The target is the late competence development protein ComFB from Oceanospirillales.

Target sequence: MTIEADIKNFYENLVVEELYQKNQQQLFETSELEDIACVALNHLPPRYYRHSVDMAFYLSRQELGEMRKKVEEAVEIGIKVVSEKKR

Starting minibinder sequence: SKKKSKEFFDKIIETYRLEALFEMADLVKKLKTQKAKKEKLSKLMSKSGDGGLDFLEKNGFPEKAENFSDKEIDKFIKKVEEKEKEFILKNQ

Computed backbone of the complex, before any changes:
Amino acid sequence: MTIEADIKNFYENLVVEELYQKNQQQLFETSELEDIACVALNHLPPRYYRHSVDMAFYLSRQELGEMRKKVEEAVEIGIKVVSEKKR
Amino acid sequence: SKKKSKEFFDKIIETYRLEALFEMADLVKKLKTQKAKKEKLSKLMSKSGDGGLDFLEKNGFPEKAENFSDKEIDKFIKKVEEKEKEFILKNQ
Repeated sequence: MTIEADIKNFYENLVVEELYQKNQQQLFETSELEDIACVALNHLPPRYYRHSVDMAFYLSRQELGEMRKKVEEAVEIGIKVVSEKKR
Repeated sequence: SKKKSKEFFDKIIETYRLEALFEMADLVKKLKTQKAKKEKLSKLMSKSGDGGLDFLEKNGFPEKAENFSDKEIDKFIKKVEEKEKEFILKNQ
């Protein structure tokens, strides 16, 4: 028996979008992007939600600024880890 | 490149806020009575933080629904649906 759930992680979406923007020159393959995302997400706290309404309108500008910095730092770590493995 | 990361982040948050607005209209329009629509919309909008309120103002939406007439509820839903059509066309 499988439980169907429409549960999303807000950081997961932010990390994925940040990675696609940083990979515009096609430096990483899909599997490498997935590895980067895993490393990045393991450096971020969970932020689960069901509906965008519950998430998008709660957050203050300060909270969003803090989240942005966390995502940037986490993605940089993930890129560094994966890039060092390619050597 | 820090400036470009902030610009992309702001765009992503803008997109999520648009999607939240679209979901809000969908949740509200499915209700059977205008009284229920008003109550639901007021509750959803009351959760707005300062960023959400600023987003509503900048995009020409009211910040509160508690004093909406029946016509204003329908007008709000139609305005959101028009915004959604523009968003879909712009992102094709």

All the structures and binding outcomes here are computational predictions, and none has been measured.

## Candidate 1: L44F

Leu44, in the binder's second helix, rests against the target's Val53. L44F likely favors complex formation, and by a large margin.

The phenylalanine keeps Val53 and also reaches the target's Phe57 and Tyr58. A broad ring probably covers this hydrophobic patch better, outweighing the loss of binder Glu23's hydrogen bond to target Ser52 and binder Lys47's salt bridge to target Asp54. This candidate becomes the parent sequence, the best so far and the base for further substitutions.

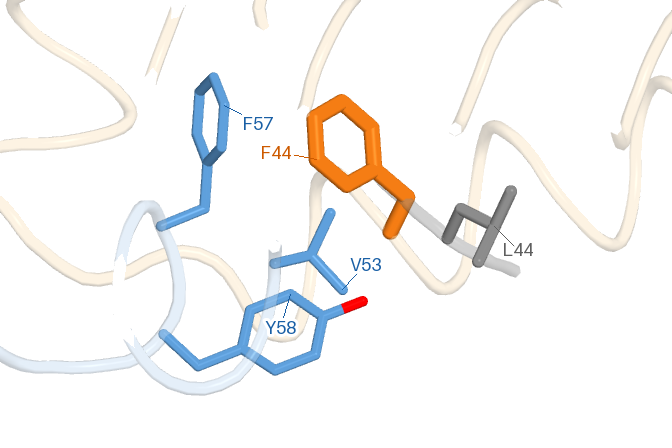
L44F beside target Val53, Phe57 and Tyr58, with the old side chain in gray, the new one in orange and target residues in blue. Each close-up shows one of several predicted models, with close polar atoms joined by dashes; the text counts only contacts that most of the models share.

## Candidate 2: K47W

Lys47, also in helix 2, lies against the target's Tyr58. With K47W, the candidate is likely a far poorer binder than the parent sequence.

No reliable binding arrangement emerges, so there are no new contacts to interpret. A rigid indole may be too bulky where a flexible lysine fits. Lys47 stays.

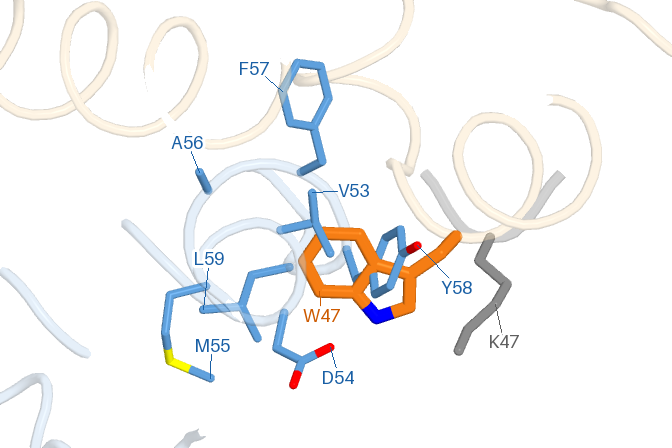
K47W laid onto the parent's pose, near target residues Val53 through Leu59.

## Candidate 3: F9Y/D50L

Phe9, in the binder's first helix, touches the target's Leu14, Leu64 and Arg68. Asp50, in helix 3, contacts target Ser60 and Arg61, forming a salt bridge with the arginine and a hydrogen bond to its backbone. After F9Y/D50L, the predicted affinity for the target is much lower.

The binder's placement becomes uncertain. Leucine cannot make aspartate's polar bonds, and tyrosine brings a hydroxyl near nonpolar side chains, but either change could be responsible. Neither is kept.

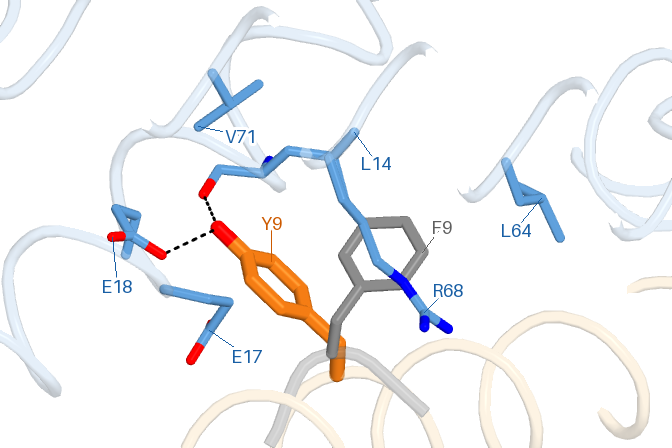
F9Y among target Leu14, Glu17, Glu18, Leu64, Arg68 and Val71.

## Candidate 4: F8V/L56N

The binder's Phe8, in helix 1, lies along target Glu17 and Gln21, while its Leu56, in helix 3, meets target Phe57. Introduce F8V/L56N and what you get is a steep decline in predicted binding.

This candidate has no dependable pose. Valine offers less surface than phenylalanine, and asparagine is a polar partner for an aromatic ring, so both are plausible causes. The parent sequence stands.

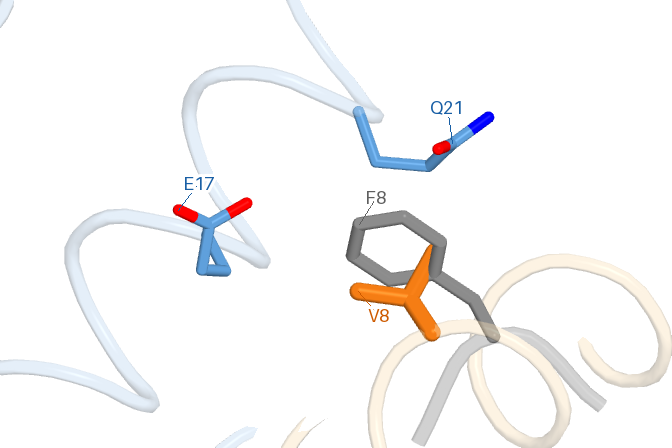
F8V next to target Glu17 and Gln21.

## Candidate 5: K6V

Lys6, early in helix 1, leans on the target's Arg68. If the binder undergoes K6V, its complex with the target is expected to form about as readily.

Valine also touches Arg68, which suggests that this contact needs neither lysine's length nor its charge. With no clear gain, Lys6 remains.

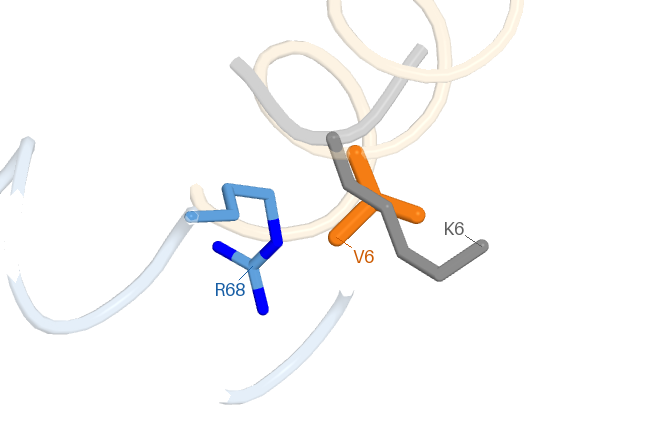
K6V beside target Arg68.

## Candidate 6: L21Q

Leu21, in helix 1, only grazes the target's Phe57. L21Q likely disfavors complex formation, and strongly so.

The model no longer settles on a convincing complex. Such a light contact does not explain so large a loss. Perhaps leucine supports the binder's own fold or the nonpolar surroundings of Phe57 in a way glutamine cannot. Leu21 is retained.

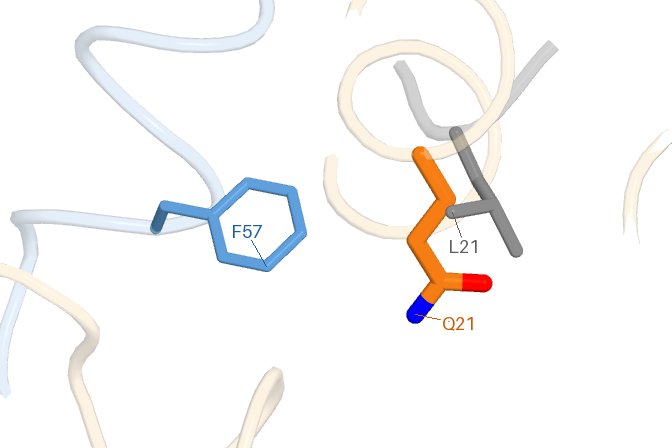
L21Q near target Phe57.

## Candidate 7: K2H

Lys2, near the binder's N-terminus, has no consistent contact with the target. K2H gives a binder that is likely on par with the parent sequence.

Histidine makes a hydrogen bond to the target's Glu72. A bond at the exposed end of a helix competes with water, which may be why it adds so little. The substitution is not carried forward.

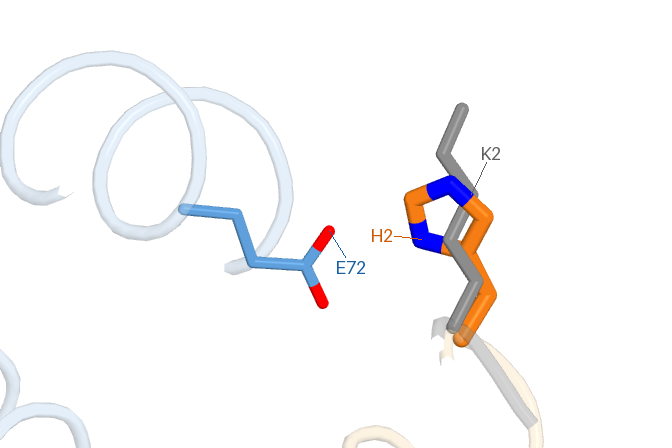
K2H with target Glu72.

## Candidate 8: F44I/D50S

The binder's Phe44 spans target Val53, Phe57 and Tyr58, and its Asp50 contacts target Ser60 and bonds to Arg61. After F44I/D50S, the computed affinity is far lower.

Isoleucine only brushes Tyr58, serine scarcely reaches Arg61, and the binder's Ala20 loses touch with target Val53. Both the aromatic coverage and a salt bridge are gone, so the decline cannot be assigned to either alone. The parent sequence is unchanged.

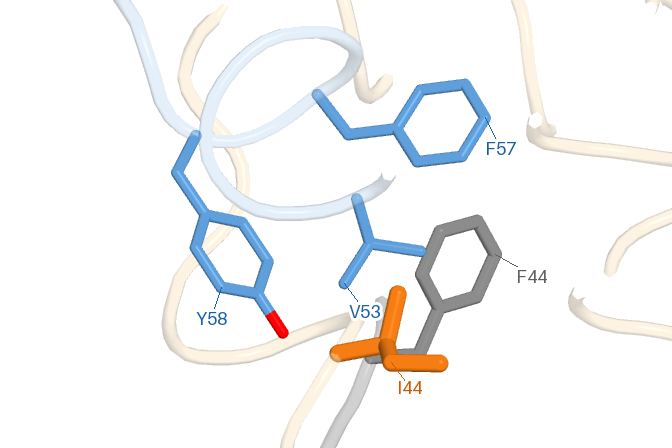
F44I beside target Val53, Phe57 and Tyr58.

## Candidate 9: K47L/S48V

The binder's Lys47 touches target Tyr58, and Ser48, in the loop after helix 2, touches target Phe57. Introduce K47L/S48V and the prediction is a decline in binding.

Leucine and valine keep those same partners, so the contacts do not account for the result. Position 47 may prefer a flexible, charged residue, which would also fit K47W, or a branched valine may strain the loop. Both substitutions are dropped.

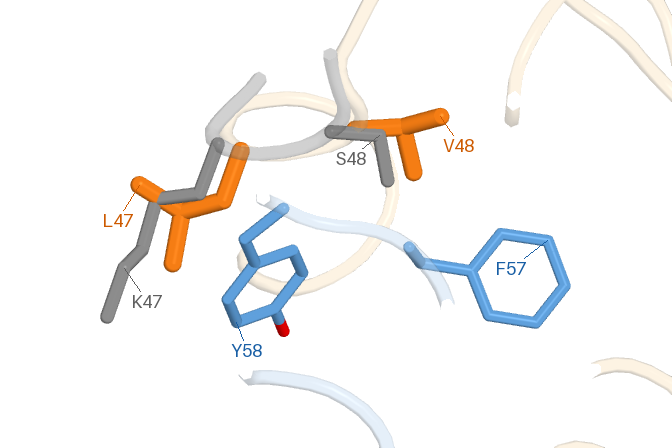
K47L/S48V next to target Phe57 and Tyr58.

## Candidate 10: F9W

In the parent sequence, Phe9 sits against the target's Leu14, Leu64 and Arg68. If the binder undergoes F9W, the complex is predicted to form more readily.

Tryptophan keeps Leu14 and Arg68, trades Leu64 for target Val71, and hydrogen-bonds to target Glu72. The indole seems to suit this mixed site, offering a wide nonpolar face and an NH donor. Tyrosine also has a ring and a donor, but its geometry differs and it was tried only alongside D50L. F9W joins the parent sequence.

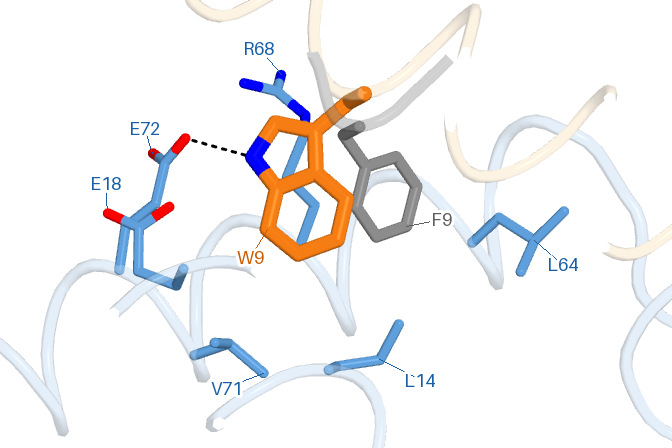
F9W among target Leu14, Glu18, Leu64, Arg68, Val71 and Glu72.

## Candidate 11: S5R/T15K

Both positions lie in the binder's first helix. Ser5 now hydrogen-bonds to target Glu72, while Thr15 has no steady partner on the target. S5R/T15K likely favors complex formation.

Arg5 lies against Glu72 and forms salt bridges with it and with target Glu18. Lys15 pairs with target Glu17, which the binder's Tyr16 now also rests against. Long, positively charged side chains appear to complement this acidic surface, though their separate contributions are unknown. Both enter the parent sequence.

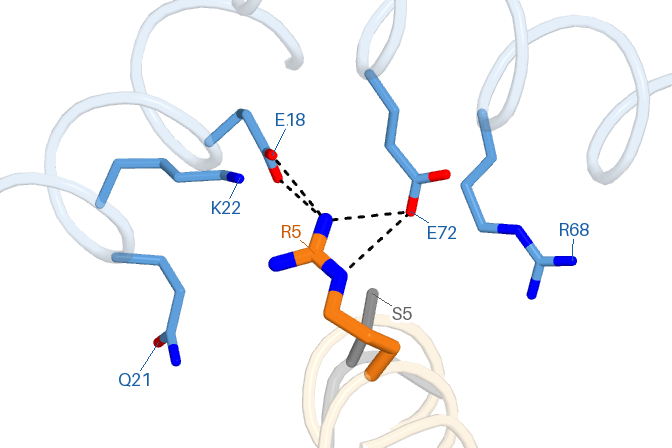
S5R with target Glu18, Gln21, Lys22, Arg68 and Glu72.

## Candidate 12: R17Y

The binder's Arg17, in helix 1, touches target Ala56 and Phe57 and hydrogen-bonds to the backbone of Ala56. With R17Y, the candidate is likely a much poorer binder than the parent sequence.

Tyrosine still touches both residues but loses the hydrogen bond. Elsewhere, binder Tyr16 parts from target Glu17, and binder Arg5 no longer rests against target Glu72. New contacts from binder Glu23 to target Ser52 and binder Asp50 to target Ser60 evidently do not compensate. Arginine's backbone bond may help position the whole helix, and Arg17 stays.

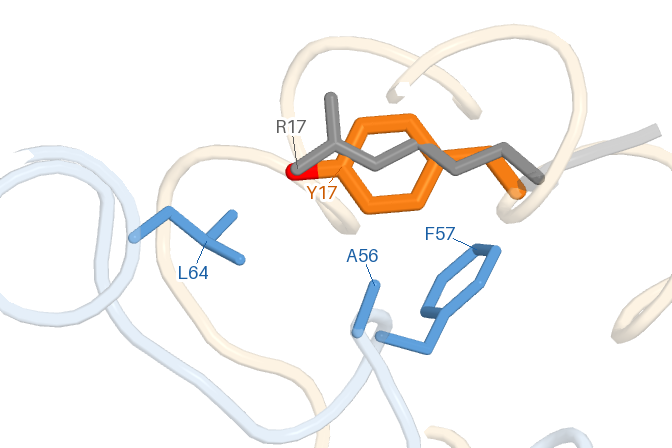
R17Y near target Ala56, Phe57 and Leu64.

## Candidate 13: F8R

The binder's Phe8 now stretches across target Glu17, Glu18 and Gln21. After F8R, the modelled affinity for the target is lower.

Arginine touches and hydrogen-bonds to Gln21 but pairs with neither glutamate. Next door, binder Trp9 loses its contacts with target Glu18 and Val71 and its bond to Glu72. Even amid acidic residues, a flat ring seems more useful here than another charge, perhaps because it steadies Trp9. That would also fit the result for F8V/L56N. Phe8 is kept.

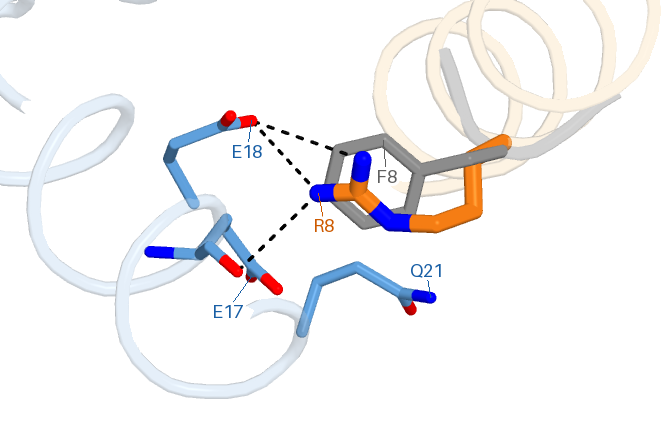
F8R beside target Glu17, Glu18 and Gln21.

## Candidate 14: F44L

The binder's Phe44 still covers target Val53, Phe57 and Tyr58. Introduce F44L, restoring the starting residue, and what you get is a large drop in predicted binding.

Leucine gives up that packing and is left with a backbone hydrogen bond to Tyr58. Binder Glu23 picks up target His51 and binder Met24 picks up Phe57, while binder Trp9 loses target Glu18. Together with the first candidate, and consistent with F44I/D50S, this suggests that the patch favors an aromatic ring over a smaller aliphatic group. Phe44 remains.

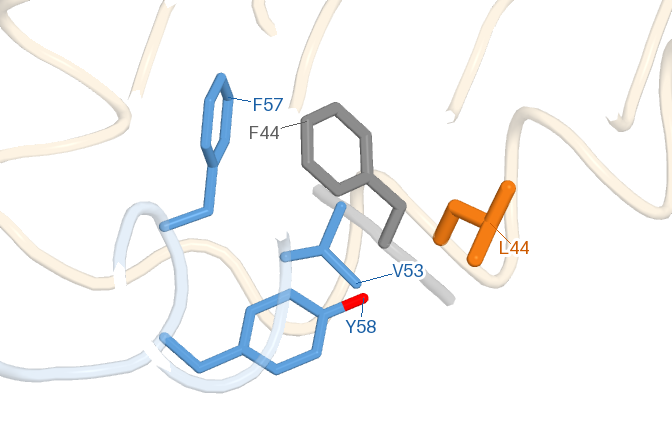
F44L next to target Val53, Phe57 and Tyr58.

## Candidate 15: F55M

Phe55, in the binder's third helix, sits against the target's Phe57. If the binder undergoes F55M, its complex with the target is expected to form less readily.

Methionine still reaches Phe57, and the only contact lost is the distant packing of binder Arg5 against target Glu72. The contacts say little about the cause, though a rigid ring may fit Phe57 better than a flexible chain. The parent sequence keeps Phe55.

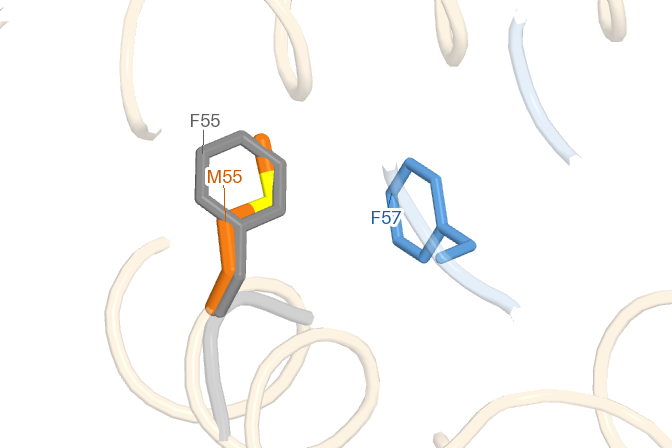
F55M beside target Phe57.

## Candidate 16: Y16A

Tyr16, in helix 1, lies against the target's Phe10 and Glu17 and hydrogen-bonds to the glutamate. Y16A likely disfavors complex formation by a wide margin.

Alanine makes only a glancing contact with target Ala56, and binder Lys15 loses its salt bridge to Glu17. Tyrosine probably does double duty, covering nonpolar surface with its ring while its hydroxyl holds Glu17 in place. Tyr16 stays.

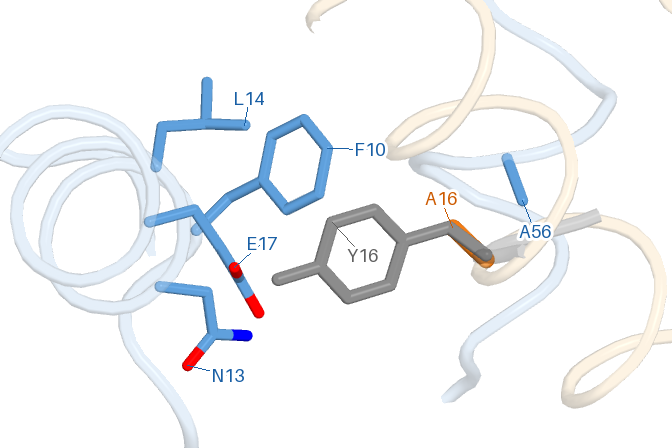
Y16A with target Phe10, Asn13, Leu14, Glu17 and Ala56.

## The resulting design

The best design is candidate 11, which carries S5R/F9W/T15K/L44F. It is predicted to bind far better than the starting sequence, with a confidently modelled interface.

Final sequence: SKKKRKEFWDKIIEKYRLEALFEMADLVKKLKTQKAKKEKLSKFMSKSGDGGLDFLEKNGFPEKAENFSDKEIDKFIKKVEEKEKEFILKNQ

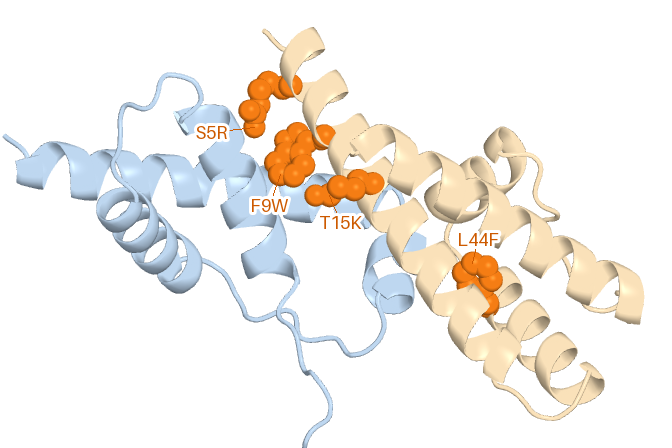
The whole final complex, with the target in pale blue, the binder in pale orange and the side chains that differ from the start as orange spheres.

## What this target wants from a binder

The predictions favor close, largely nonpolar coverage of the target's Val53, Phe57 and Tyr58. On the binder, that means phenylalanines at 44 and 55 and leucine at 21, with Ala20, Met24 and Leu56 completing the contact. They also favor keeping Lys47 and Ser48, next to Gly49 and its backbone hydrogen bond to target Phe57.

Along the binder's first helix, they favor large aromatic side chains: Phe8 over the target's Glu17, Glu18 and Gln21, Trp9 among Leu14, Arg68, Val71 and Glu72, and Tyr16 against Phe10 and Glu17. Binder Arg17 supplies a hydrogen bond to the target's Ala56 backbone. Charge pairing flanks this core, with binder Arg5 and Lys15, tested only together, facing the target's glutamates, and binder Asp50 and Asp54 facing target Arg61. Both candidates lacking Asp50 fare poorly, though each carries another substitution.

The predictions argue against replacing the interface rings with smaller or more flexible side chains, making position 21 polar, or placing a bulky aromatic at 17 or 47. The substitutions tried at binder positions 2 and 6 make little difference to predicted binding, even when one adds a hydrogen bond.